The target is a DUF4258 domain-containing protein from unclassified candidate division KSB1, possibly a single domain of it.

Target sequence: MAPVPEKILWLVSRGYIEFSGKGYKQLFAGPYDEDDVKNAILFGQVVKKERDETKVAKHKYTIIGPAQNGVSLYCCGKIRKKISGEEYFIITFHDDKS

Starting minibinder sequence: SIAADRAKLAKLQRQIDVVTPKAMPVIRKIVRLHAELGNIPAPQRKKLFNQLKKYKNQLDPISRKYDRVQRRLDAALGGGGAAADDQ

Here is the predicted structure of the unmutated complex.
């Protein structure tokens, strides 16, 4: 396992975080809010780093870390470029029961 | 005016530059504690999270003003390629 890149920590801490449509449904329907996802990324570890299927030069990160109550969350995301700057884009997240 | 908006952007950027360096030591502390401990204890995680949230709360209103002035400046400079119907 590897440390979360400092750039991702910065983006998340600054609030430059966005969710996919699935991610928003998980926020709405589930017991974990955006702060839980931020906490998991800030204090988690990268367990998998892979090329984004849509772009060769970009990577997706699988991060496992604690929600605010200590439960492990699985968070898959990537750095995404926008006109206003970069953001951390959450593709999906859920508790990591195993 | 264009000159007035450029001056406003410079002032807002200085305000951002005052706050931003205060958050970086907290991020680097998280990196260091992970390297030393592996698992940061919950009370310390809560303290670090709240410190970062404090700086985010200071930066957000400044960044919103910056974005508003930047959009106005872009419009005054001929639309800057960003379509006029920004809704």
């Amino acid at each position: 396992m590897a440390p979360v890149p400092e750039k991702i920590l910065w983006l998340v801490s600054r609030g430059y975080i966005e969710f996919s449509g699935k991610g928003y449904k998980q926020l709405f329907a589930g017991p974990y809010d955006e702060d839980d996802v931020k906490n998991a990324i800030l204090f988690g570890q990268v367990v998998k780093k892979e090329r984004d299927e849509t772009k060769v030069a970009k990577h997706k990160y699988t991060i496992i870390g604690p929600a605010q109550n200590g439960v492990s969350l699985y968070c898959c995301g990537k750095i995404r470029k926008k006109i206003s700057g970069e953001e951390y884009f959450i593709i999906t997240f859920h508790d990591d029961k195993s | 005016s264009i000159a007035a908006d450029r001056a406003k952007l410079a002032k807002l950027q200085r305000q951002i530059d005052v706050v931003t360096p205060k958050a970086m030591p907290v991020i680097r502390k998280i990196v260091r504690l992970h390297a030393e401990l592996g698992n940061i204890p919950a009370p310390q995680r809560k303290k670090l999270f709240n410190q970062l949230k404090k700086y985010k709360n200071q930066l957000d209103p400044i960044s919103r003003k910056y974005d508003r002035v930047q959009r106005r400046l872009d419009a005054a400079l001929g639309g800057g390629g960003a379509a006029a119907d920004d809704q």

All structures and binding effects described here were predicted by computation rather than measured in a laboratory.

Trial 1 made the edits V18A and L48N in the starting binder, and the pair was predicted to be strongly deleterious. Val18, in the binder's first helix, had no stable contact with the target, while Leu48, in the second, rested against the target's Phe43. The variant could not be placed on the target with confidence. A polar asparagine probably made a poor neighbour for an aromatic ring, although V18A may also have contributed.

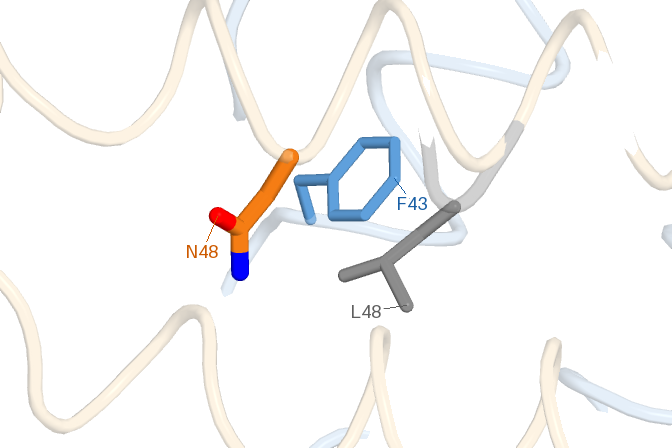
L48N beside the target's Phe43, with the old side chain in gray, the new one in orange and the target in blue. These views use one predicted model apiece and draw its polar contacts as dashes; the text follows the consensus of the predictions, so the two can differ.

Trial 2 combined I27M and F49K, which were expected to reduce affinity sharply. In the binder's first helix, Ile27 had touched the target's Glu6, Leu9 and Trp10. In its second, Phe49 had lain across the target's Asp35, Lys38, Asn39, Leu42 and Phe43. No reliable binding arrangement emerged. Lysine could hardly replace the ring's broad nonpolar face, but the flexible methionine was an equally untested substitute.

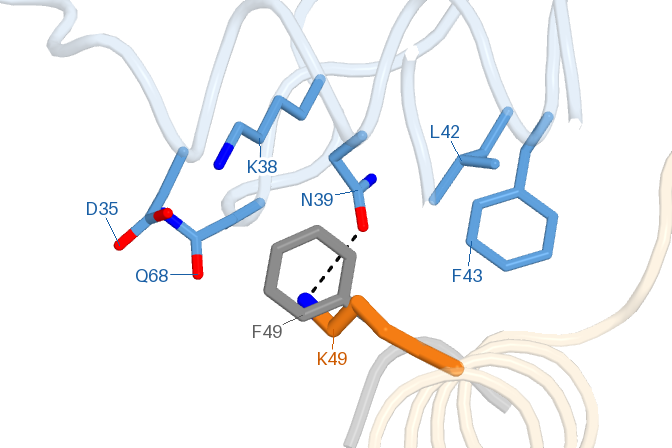
F49K with the target's Asp35, Lys38, Asn39, Leu42 and Phe43.

For R45M, in trial 3, the predicted effect was strongly negative. The binder's Arg45, in the second helix, had leaned on the target's Phe43 and Pro66, and with methionine the placement of the binder became uncertain. Arginine's flat, charged tip can lie against rings, so it may have offered something that a nonpolar chain alone could not.

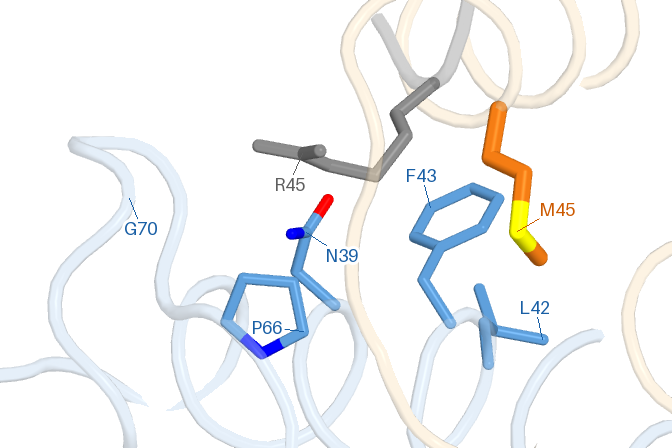
R45M near the target's Phe43 and Pro66.

Trial 4 tested H34K, which was predicted to be strongly beneficial and became the running best. His34, in the binder's first helix, had contacted the target's Phe43 and hydrogen-bonded to the backbone of Leu42. Lysine kept both interactions and added a hydrogen bond to the backbone of Gly44, though the binder's Ile27 lost touch with the target's Glu6. Leu42 lies near the end of a target helix, where exposed carbonyl oxygens welcome a positive group, which plausibly explained the gain.

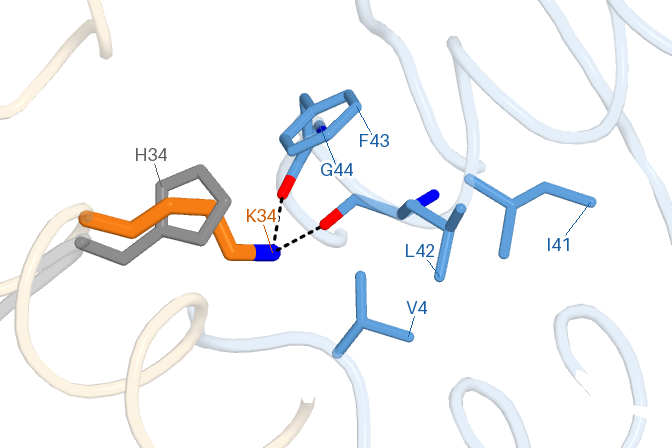
H34K with the target's Leu42, Phe43 and Gly44.

In trial 5, R28I and L59N were expected to hurt a great deal. In the running best, Arg28 of the first helix formed a salt bridge with the target's Glu6, and Leu59 of the second lay along the target's Arg14. The variant yielded no trustworthy complex. One edit removed a charge and the other a nonpolar surface, and either loss could have mattered.

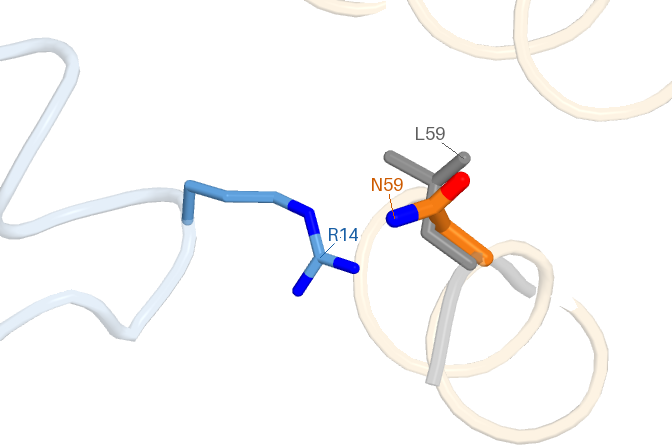
L59N beside the target's Arg14.

Trial 6 made R28K alone, and it was predicted to be highly deleterious. The binder's Arg28 had paired with the target's Glu6, but the lysine variant could not be positioned reliably. Since lysine retains the positive charge, the contacts offered no clear explanation.

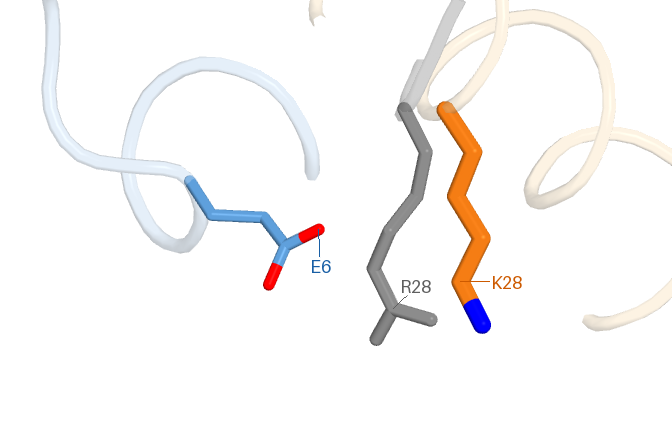
R28K beside the target's Glu6.

The edits of trial 7, V31M and R45A, had a large negative predicted effect. Val31, in the binder's first helix, had only grazed the target's Glu6 and Leu9, whereas Arg45 covered Phe43 and Pro66. Again no dependable complex was obtained. Losing the arginine was a likely cause, given trial 3, although the longer methionine at position 31 might also have crowded the interface.

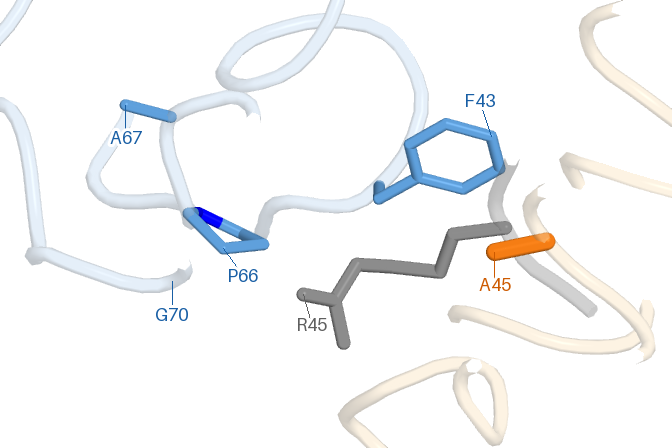
R45A near the target's Phe43 and Pro66.

Trial 8 introduced S63E in the binder's second helix, an edit predicted to be neutral. Serine had hydrogen-bonded to the target's Arg14, while glutamate formed a salt bridge with it and a hydrogen bond to Tyr16. Exposed polar contacts compete with water, which may be why the additions brought no net gain. The edit was not kept at this point.

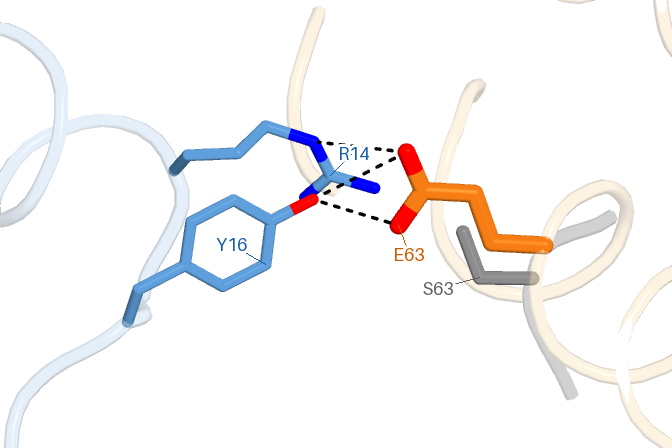
S63E with the target's Arg14 and Tyr16.

Trial 9 paired T20E with S63E, and together they were expected to enhance affinity. Both entered the running best. Thr20, in the binder's first helix, had rested on the target's Trp10, and Glu20 kept that contact while adding a salt bridge to Arg14. Glu63 again engaged the target's Arg14 and Tyr16. Because S63E alone had been neutral, the gain appeared to depend on T20E, at least in the presence of Glu63. Glutamate probably suited the site by offering a short carbon chain to the tryptophan and a negative charge to the arginine.

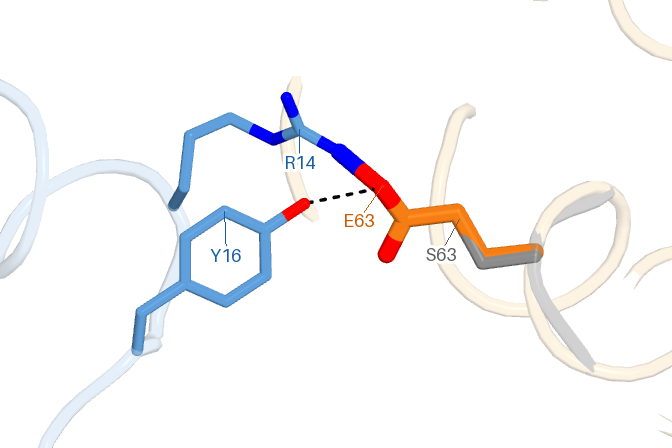
The binder's S63E edit beside Arg14 and Tyr16 of the target.

Trial 10 brought together R28K and L48H, which were predicted to be severely deleterious. The binder's Arg28 had bridged to the target's Glu6 and its Leu48 had touched Phe43, but the variant had no well-defined position on the target. As in trial 1, a more polar residue had replaced Leu48. However, R28K had been expected to hurt on its own, so the cause remained ambiguous.

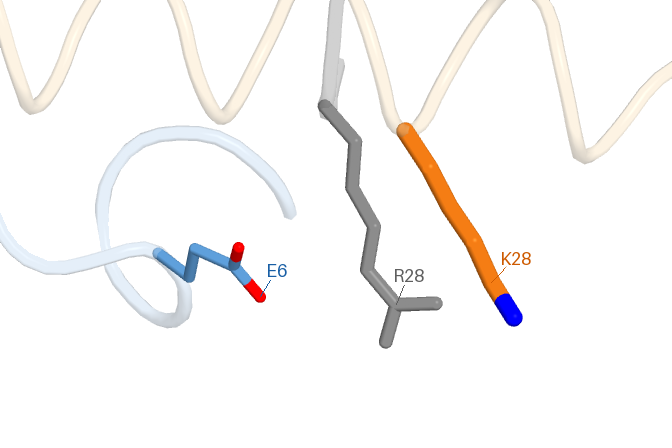
The binder's R28K edit with Glu6 of the target.

A23D and K34R, in trial 11, were expected to reduce affinity greatly. Ala23, in the binder's first helix, had brushed the target's Trp10, whereas aspartate made no lasting contact. The binder shifted, and Arg34 left the site at Leu42, Phe43 and Gly44. It instead hydrogen-bonded to the backbone of the target's Gly30 and lay against Asp33, to which its own backbone also bonded. The binder's Glu20 and Met24 both lost Trp10. A charge beside the tryptophan, a bulkier tip at position 34, or both may have displaced the binder.

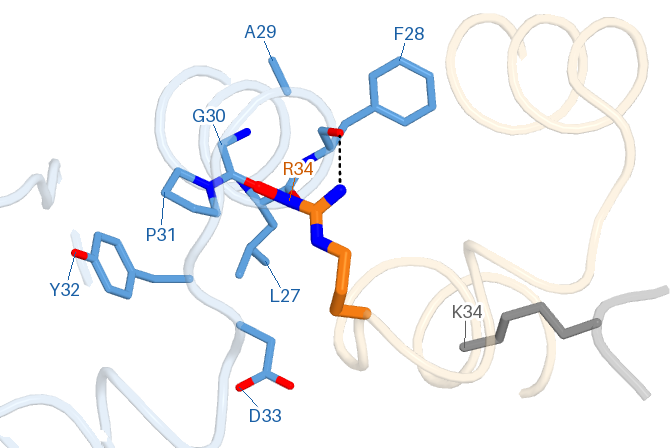
K34R with the target's Gly30 and Asp33, the old binder laid onto the new pose.

Trial 12 combined R28K with G81P, and the predicted effect was neutral, so neither was kept. The binder's Lys28 preserved the salt bridge to the target's Glu6 and also nestled against it. Position 81, in the binder's tail, made no persistent contact as glycine or proline. Lysine could thus serve at position 28 in this sequence, though the contacts did not reveal why trial 6 had differed.

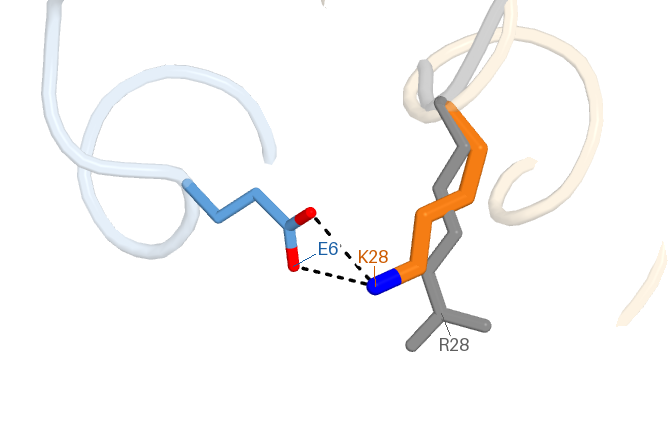
R28K and the target's Glu6.

In trial 13, L48V and F49L were predicted to be strongly deleterious. The binder's Leu48 had met the target's Phe43, and Phe49 had spanned Asp35, Lys38, Asn39, Leu42 and Phe43. The model could not settle on a bound arrangement. Both replacements were hydrophobic but smaller, suggesting that this patch needed reach and shape as well as nonpolar character.

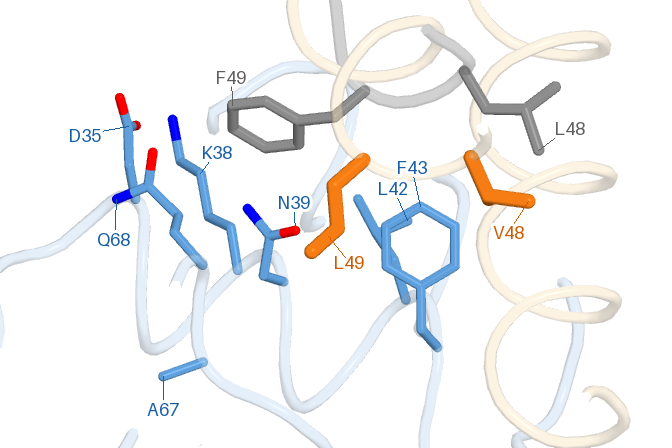
F49L and L48V with the target's Asp35, Lys38, Asn39, Leu42 and Phe43.

Trial 14 joined P25A to R28K, a combination expected to help, and both were carried into the running best. Binder position 25 had no regular target contact before or after, and Lys28 maintained the salt bridge to the target's Glu6. The binder's Ala23 now sat against Trp10, and its Lys56 was no longer close to the like-charged Lys38 of the target. Glu20 lost its salt bridge to Arg14, so that bridge was apparently dispensable. Proline disrupts a helix's backbone hydrogen bonds, and alanine may have let the first helix settle better, but P25A was never tested alone.

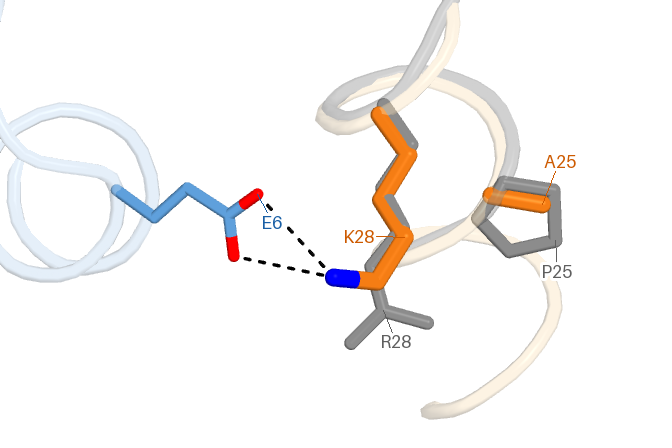
R28K and P25A, with the target's Glu6.

For M24P and I40M, in trial 15, the predicted effect was large and negative. The binder's Met24 had lain on the target's Trp10, which proline scarcely reached. In the loop between the binder's helices, Met40 contacted Phe43 as isoleucine had. The binder's Val31 gained a contact with Glu6, but Glu20 and Ala23 lost Trp10, and Glu63 lost its hydrogen bond to Tyr16. These losses suggested that proline had distorted the first helix, although I40M could not be cleared.

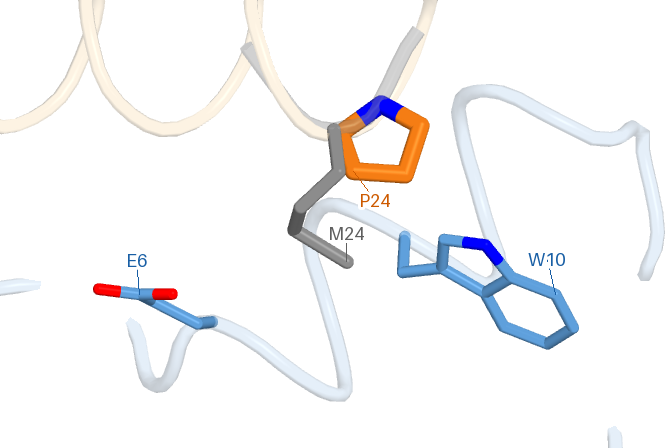
M24P with the target's Glu6 and Trp10.

Trial 16 tested K28L and F49I, which were expected to reduce affinity and were not kept. The binder's Leu28 only skimmed the target's Glu6, where lysine had formed a salt bridge. Phe49 had covered the target's Asp35, Lys38, Asn39 and Leu42, while isoleucine reached only Phe43. The binder's Lys53 also lost its salt bridge to Asp35. Both the missing charge pairs and the smaller contact surface plausibly contributed.

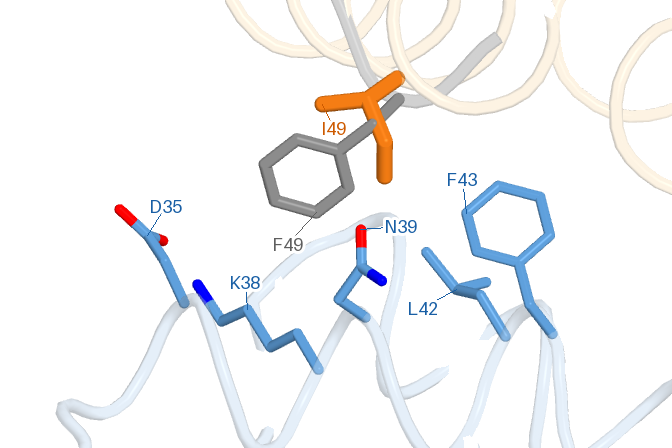
F49I with the target's Asp35, Lys38, Asn39, Leu42 and Phe43.

The best design overall came from trial 14 and carried T20E, P25A, R28K, H34K and S63E. It was expected to have much greater affinity than the starting binder, and its interface was modelled with confidence.

Final sequence: SIAADRAKLAKLQRQIDVVEPKAMAVIKKIVRLKAELGNIPAPQRKKLFNQLKKYKNQLDPIERKYDRVQRRLDAALGGGGAAADDQ

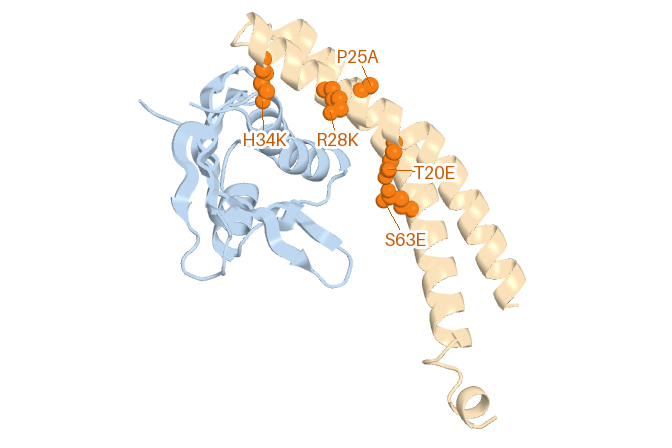
The final complex, with the target in pale blue, the binder in pale orange and side chains that differ from the start as orange spheres.

The predictions favored a binder that covered two nonpolar patches on the target. Around Leu42 and Phe43, the binder used Ile30, Ile40, Arg45, Leu48, Phe49 and Leu52, with lysine at position 34 bonding to the backbone of the target's Leu42 and Gly44. That lysine was the clearest single gain. At the target's Leu9 and Trp10, the predictions favored a proline-free stretch of helix presenting Glu20, Ala23, Met24 and Ile27.

Complementary charges bordered these patches in the favored design: a positive residue at binder position 28 for the target's Glu6, Lys53 for Asp35, and Asp60 and Glu63 for Arg14, with Leu59 alongside. An extra salt bridge did not by itself guarantee a predicted gain, and lysine at position 28 was tolerated only in some sequences.

The predictions argued against replacing Arg45, shrinking Leu48 or Phe49 or making them polar, and removing the charge at position 28. They also disfavored proline at position 24 and the combination of Asp23 with Arg34. Except for Arg45, these cautions rested on paired edits, so each individual residue's role remained an inference.